The target was the carbohydrate binding domain protein from an unclassified Streptomyces.

Target sequence: MPSSDRYTNTSVAAAAVTNFESGTGAWSTGAQASAMAQSTEQAHESANSLKLTRSATATGYMVVSGNTDYPVAASTAYILDWWMYANSTAAVYRIDTDWYTSGQAYISTTTGTNVTCTQNAWTHAGPFTITSAATAAFARPALIAVSGSSTGDLVYLDEIYLYQRLWRHQLPMLQSMNRAATR

Starting binder sequence: MALTEEQKAEDRAETKKALAKEQGKLLAKDLSDEIKAGASGEELGELVKNHANFVVSVFETVDKR

Folding the sequences together gives this model.
């Protein structure tokens, strides 16, 4: 790789985690989804997406990523970004991010921003800045059904990226070093 | 329903624009904070360069699809 000057911001998850071309990976359903499948019915960039079927009308978990799919550094800013396609008239979804230690102990959850889908179209969700918890080693992005969808409704996910923002957490250190040197 | 190549290109452009806008907001905040803290012009220049590298890296990821 080139010098460290260039390296800062790539997706933390492997492409297969984010694009569903090799199946559904380690994503798992929550109580608000009755089904999950790799699907060719809708896809944003490639041939496949993650198809989720609504099991109820309550607010709650539709799907959560695999336990180690989104490795993170602690106390670090990331940019969360994804696409979704919903057949509901005005479905509202968000991604909450659950933070876990290296030993997979739950730390906390960053509640995401509600995004209203345009019916039968791809909606760009994000970009949103989130900051990992102080002891975090893993993120688990989770799609949350909020409102506007009913049992049997569909939502397709694609391109769920978490981009590392190393520069933000480095600024206090760089600032301190430079200012100390000039004093 | 598969997107056409033209629709994909439009969505990539919109994604890059949105990511650049979000990064620009963070750059503006970081610059303001560093100026208030007395940062030198050299320190501010490094900050801008680091944000530019972030944008390039993200654009490369979006275009790799």
């Amino acid at each position: 790789m080139p010098s460290s000057d260039r390296y800062t911001n790539t997706s933390v998850a492997a492409a297969a985690v984010t694009n569903f071309e090799s199946g559904t990976g380690a994503w798992s359903t929550g109580a608000q989804a009755s089904a999950m499948a790799q699907s060719t019915e809708q896809a944003h960039e490639s041939a496949n997406s993650l198809k989720l079927t609504r099991s109820a009308t309550a607010t709650g978990y539709m799907v959560v990523s695999g336990n180690t799919d989104y490795p993170v550094a602690a106390s670090t800013a990331y940019i969360l970004d994804w696409w979704m396609y919903a057949n509901s008239t005005a479905a509202v979804y968000r991604i909450d991010t659950d933070w876990y230690t290296s030993g997979q102990a739950y730390i906390s959850t960053t509640t995401g921003t509600n995004v209203t889908c345009t019916q039968n179209a791809w909606t760009h969700a994000g970009p949103f800045t989130i900051t990992s918890a102080a002891t975090a080693a893993f993120a688990r992005p989770a799609l949350i059904a909020v409102s506007g969808s009913s049992t049997g409704d569909l939502v397709y996910l694609d391109e769920i990226y978490l981009y590392q923002r190393l520069w933000r957490h480095q600024l206090p250190m760089l600032q301190s070093m430079n200012r100390a040197a000039t004093r | 329903m598969a997107l056409t190549e033209e629709q994909k290109a439009e969505d990539r452009a919109e994604t890059k624009k949105a990511l650049a806008k979000e990064q620009g907001k963070l750059l503006a905040k970081d610059l303001s904070d560093e100026i208030k803290a007395g940062a030198s012009g050299e320190e501010l220049g490094e900050l801008v360069k680091n944000h530019a590298n972030f944008v390039v890296s993200v654009f490369e990821t979006v275009d790799k699809r």

All structures and effects on binding described here were predicted by a model rather than measured.

The first variant was A37L/R65Y. Binder A37, in helix 1, had hydrogen-bonded through its backbone to target R179, while the C-terminal R65 packed against target E45, E159 and Y161, with a salt bridge to E159 and a hydrogen bond to Y161. The variant was a far poorer predicted binder than the starting design, which remained the incumbent. It could not be placed reliably on the target, and the effects of the two mutations could not be separated.

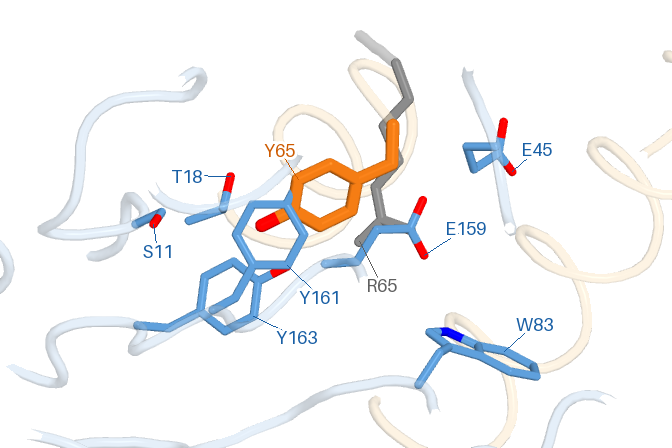
R65Y, with the variant laid onto the earlier pose near target E45, E159 and Y161, showing the old side chain in gray, the new in orange and target residues in blue. In every panel, a dashed line is a polar contact in that particular model; the discussion ignores those that don't recur across predictions.

D30G removed a helix 1 carboxylate that had formed a salt bridge with target R168. By the model, this variant was much less likely to bind, and no dependable pose emerged. Glycine probably cost both the charge pairing and some helix stability.

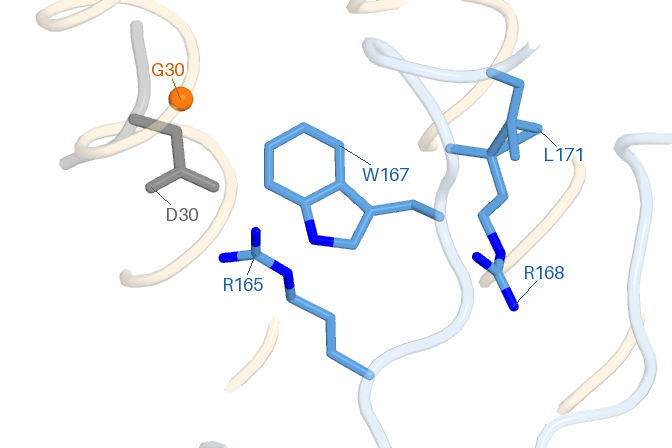
D30G beside target R165, W167 and R168.

R12K/E60D made two charge-preserving substitutions. Binder R12, in helix 1, had lain against target E45 in a salt bridge, whereas E60, in helix 2, had no consistent contact. The result was a poorer predicted binder with an uncertain placement. Lysine may have been an imperfect substitute for arginine's broad guanidinium group, although E60D could also have contributed.

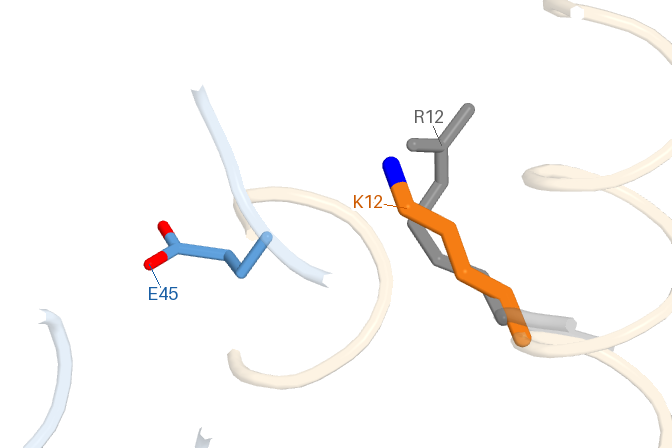
R12K beside target E45.

R12H changed the same partner of target E45 on its own. The model judged this variant less likely to bind than the incumbent and left its pose unresolved. Histidine, shorter and mostly neutral, presumably could not sustain the salt bridge.

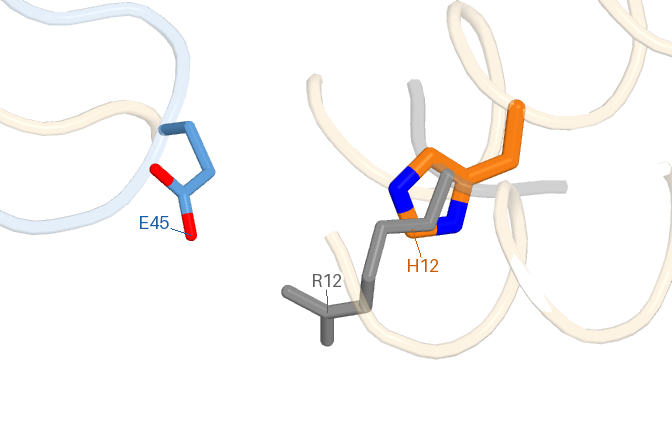
R12H beside target E45.

D11H replaced a helix 1 aspartate that had hydrogen-bonded to target H44 and packed against both H44 and W83. This variant was a better predicted binder and became the incumbent. H11 kept the same contacts, so they alone did not explain the gain. A neutral imidazole ring may have suited these aromatic neighbours better than a charged carboxylate.

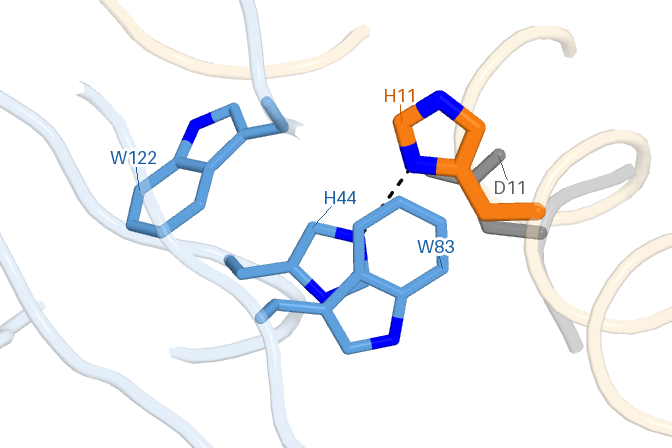
D11H among target H44, W83 and W122.

H11R then exchanged that histidine, with its contacts to target H44 and W83, for arginine. Binding became far less likely by the model, which found no convincing arrangement, and H11 was retained. A site that accommodated aspartate and histidine may have been unsuited to so long a cationic side chain.

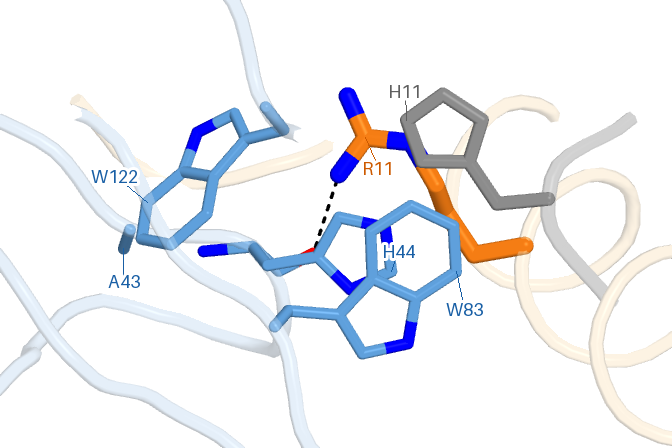
H11R among target H44, W83 and W122.

In L3I/E22D, the first mutation altered an N-terminal loop residue resting on target H44 and W122. The second shortened a helix 1 glutamate that had packed against target P127 and hydrogen-bonded to the side chain and backbone of T129. The pair gave a much poorer predicted binder with no reliable pose. Aspartate may have fallen short of T129, or isoleucine's branching may have disturbed the aromatic packing, but neither mutation was tested alone.

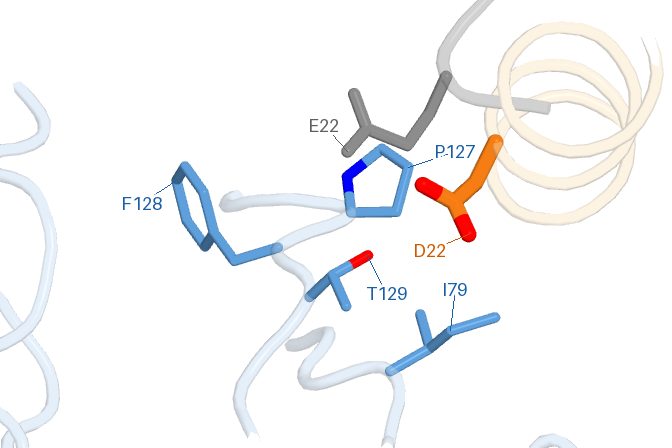
E22D near target I79, P127 and T129.

D30W put a large aromatic residue in place of the binder aspartate, which in the incumbent now paired with target R165. The variant was much less likely to bind, by the model, and its position on the target was undetermined. Since glycine had also fared badly, the missing negative charge was a more plausible cause than size alone.

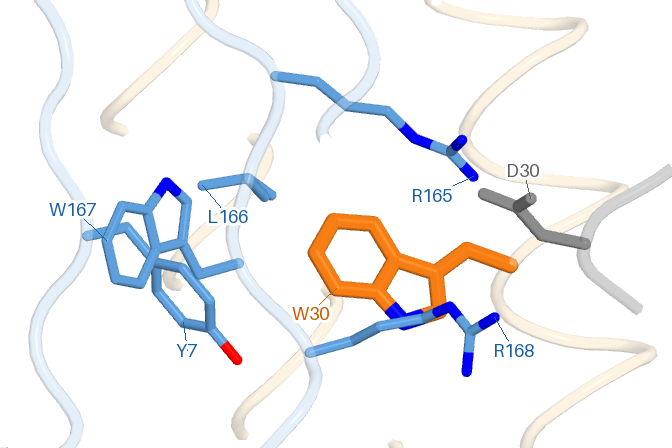
D30W near target R165, W167 and R168.

E43W affected a helix 2 residue that had only grazed target R179. Predicted binding was essentially unchanged, and the mutation was not kept. W43 did pack against target L171, L174, Q175 and N178, suggesting that extra contact at this edge of the interface added little.

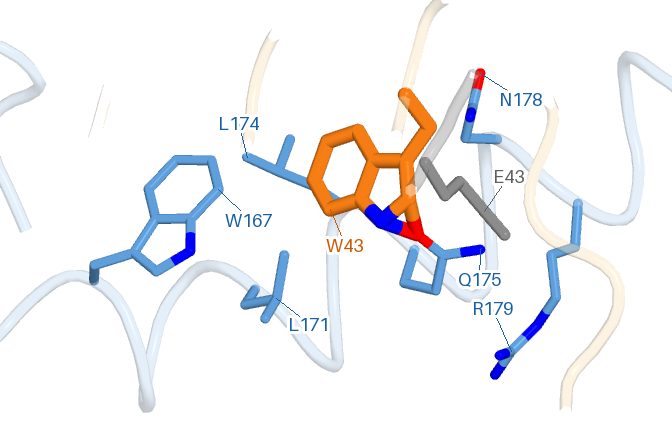
E43W near target L171, L174, Q175, N178 and R179.

Q23V/T61I introduced a hydrophobic residue into each helix. Binder Q23 had made no persistent contact, and T61 had only brushed target N9, T10 and Y163. The model found this variant more likely to bind, and it became the incumbent, carrying both mutations alongside D11H. V23 lightly touched target I79, while I61 packed against T10, Y161 and Y163. Better nonpolar coverage of the tyrosines was a plausible reason, although the two contributions were not isolated.

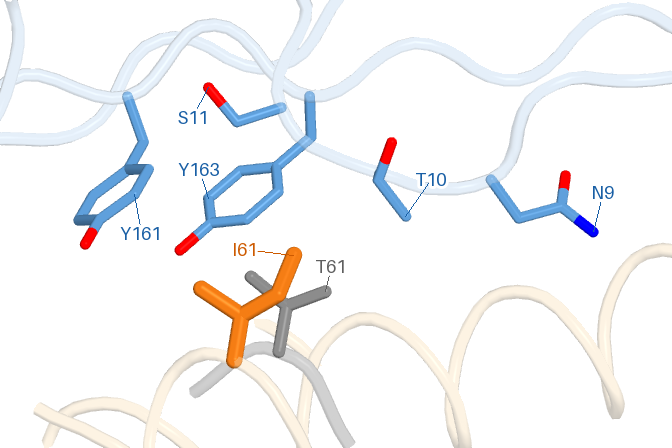
T61I near target T10, Y161 and Y163.

N53T changed a helix 2 residue in marginal contact with target N9. The variant was neither a better nor a poorer predicted binder, and the incumbent stood. T53 had no regular partner, so the original contact had probably mattered little.

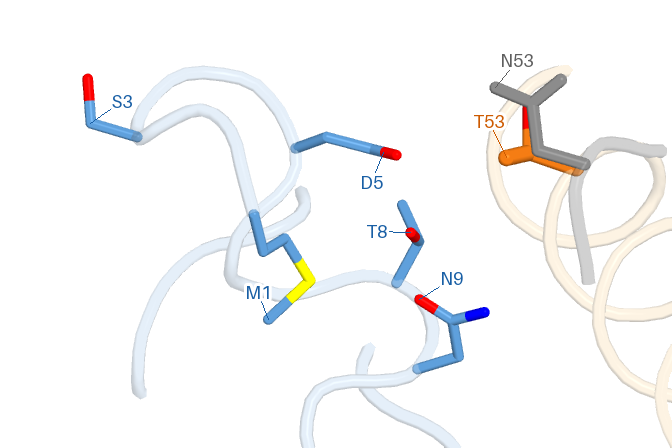
N53T near target T8 and N9.

E34I/R65Y removed two salt bridges, from binder E34 in helix 1 to target R179 and from binder R65 to target E159. R65 had also packed against target E45 and Y161 and, in this incumbent, hydrogen-bonded to Y163. By the model, the variant was about as likely to bind as the incumbent, and it was not adopted. The pose shifted: I34 packed against target L174, Y65 found no lasting contact, and binder N50 lost its packing on target Y7. The rearrangement may have offset the lost charge pairs. Evidently R65Y could be tolerated in some settings, so it could not simply be blamed for the result of A37L/R65Y.

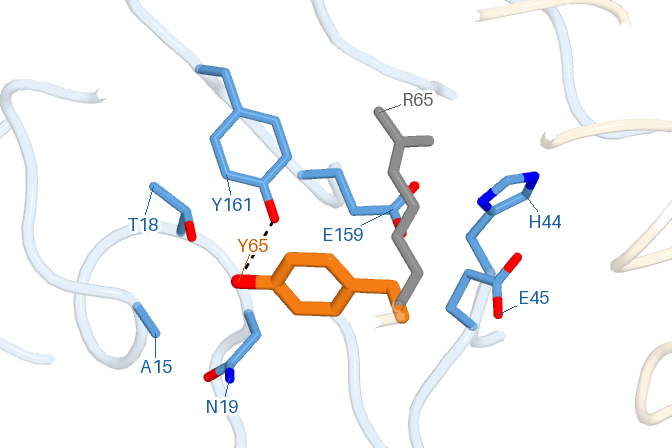
R65Y near target E45, E159 and Y161.

N50D placed a negative charge on a helix 2 residue that had packed against target Y7 and W167. This gave a better predicted binder, which became the incumbent. D50 made only glancing contact with target R6, W167 and Q170, so packing did not account for the improvement. Attraction to R6 and other nearby arginines may have helped, though no salt bridge was seen.

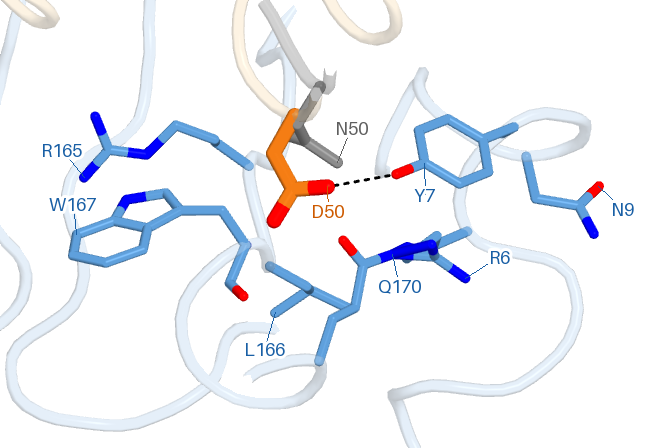
N50D near target R6, Y7, W167 and Q170.

F54I replaced a helix 2 phenylalanine nestled among target T10, I79, Y163, Q164 and R165. The variant was a far poorer predicted binder. I54 reached only R165, suggesting that hydrophobicity was insufficient without the size and flat shape of the ring.

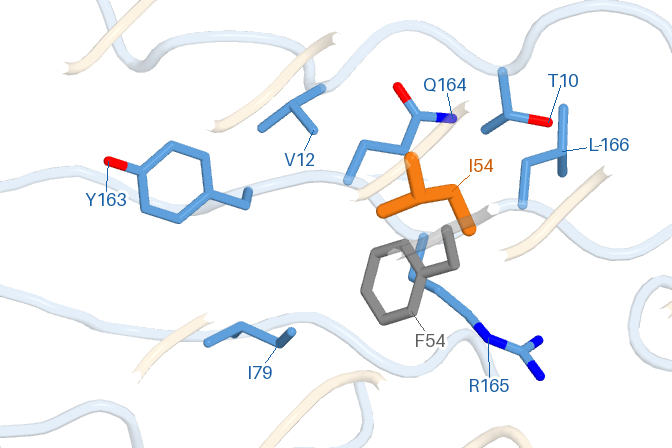
F54I among target T10, I79, Y163, Q164 and R165.

K8S/D30M altered both ends of helix 1. Binder K8 had packed against target E45 and hydrogen-bonded to its backbone, and D30 had held its salt bridge to target R165. The model rated binding far less likely and offered no trustworthy pose. This agreed with the earlier losses of the D30 carboxylate, although the shorter serine may also have given up the hold on E45.

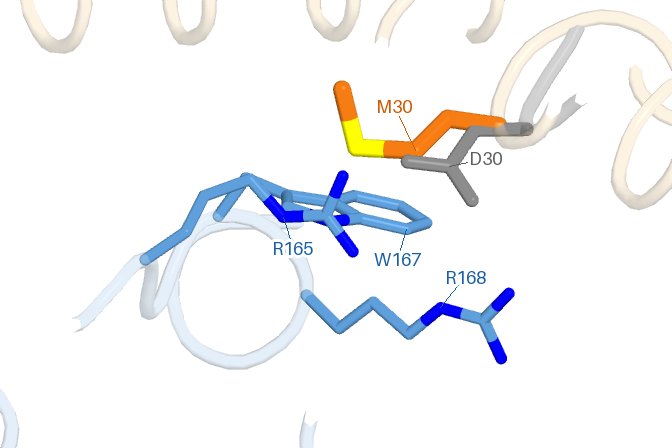
D30M, with the variant laid onto the earlier pose near target R165, W167 and R168.

T15A/R65N shortened binder T15, which had packed against target H124 from helix 1, and R65, with its contacts to target E45, E159, Y161 and Y163. A much poorer predicted binder resulted, without a well-defined placement. Lost packing on H124, lost pairing with E159, or both could have been responsible, and the earlier tolerance of E34I/R65Y argued against assuming that R65N was the cause.

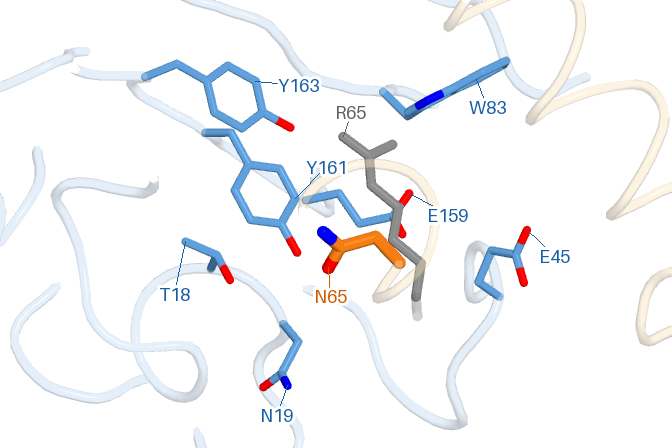
R65N, with the variant laid onto the earlier pose near target E45, E159, Y161 and Y163.

The best design overall was D11H/Q23V/N50D/T61I, a far better predicted binder than the starting sequence, with a confidently modelled interface.

Final binder sequence: MALTEEQKAEHRAETKKALAKEVGKLLAKDLSDEIKAGASGEELGELVKDHANFVVSVFEIVDKR

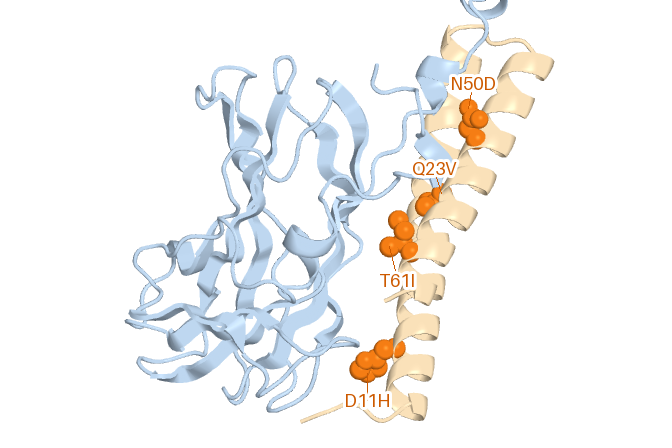
The whole final complex, with the target in pale blue, the binder in pale orange and side chains that differ from the start as orange spheres.

Taken together, the predictions favored a binder that combined close packing on the target's aromatic residues with well-placed charges. Single mutations gave the clearest evidence: phenylalanine at binder position 54 against target I79 and Y163, aspartate at 30 facing target R165 or R168, arginine at 12 paired with target E45, histidine at 11 against target H44 and W83, and aspartate at 50 near target R6. Isoleucine at 61, covering target Y161 and Y163, was favored together with valine at 23. Paired mutations gave weaker support for keeping binder L3, K8, T15 and E22, and the evidence on R65 was mixed.

The model disfavored removing the negative charge at binder position 30, shrinking the ring at 54, and placing arginine at 11 or histidine at 12. Even the conservative pairs R12K/E60D and L3I/E22D lowered predicted binding, suggesting that side-chain reach and shape mattered as well as chemical class. The substitutions tried at the peripheral positions 43 and 53 offered no predicted benefit.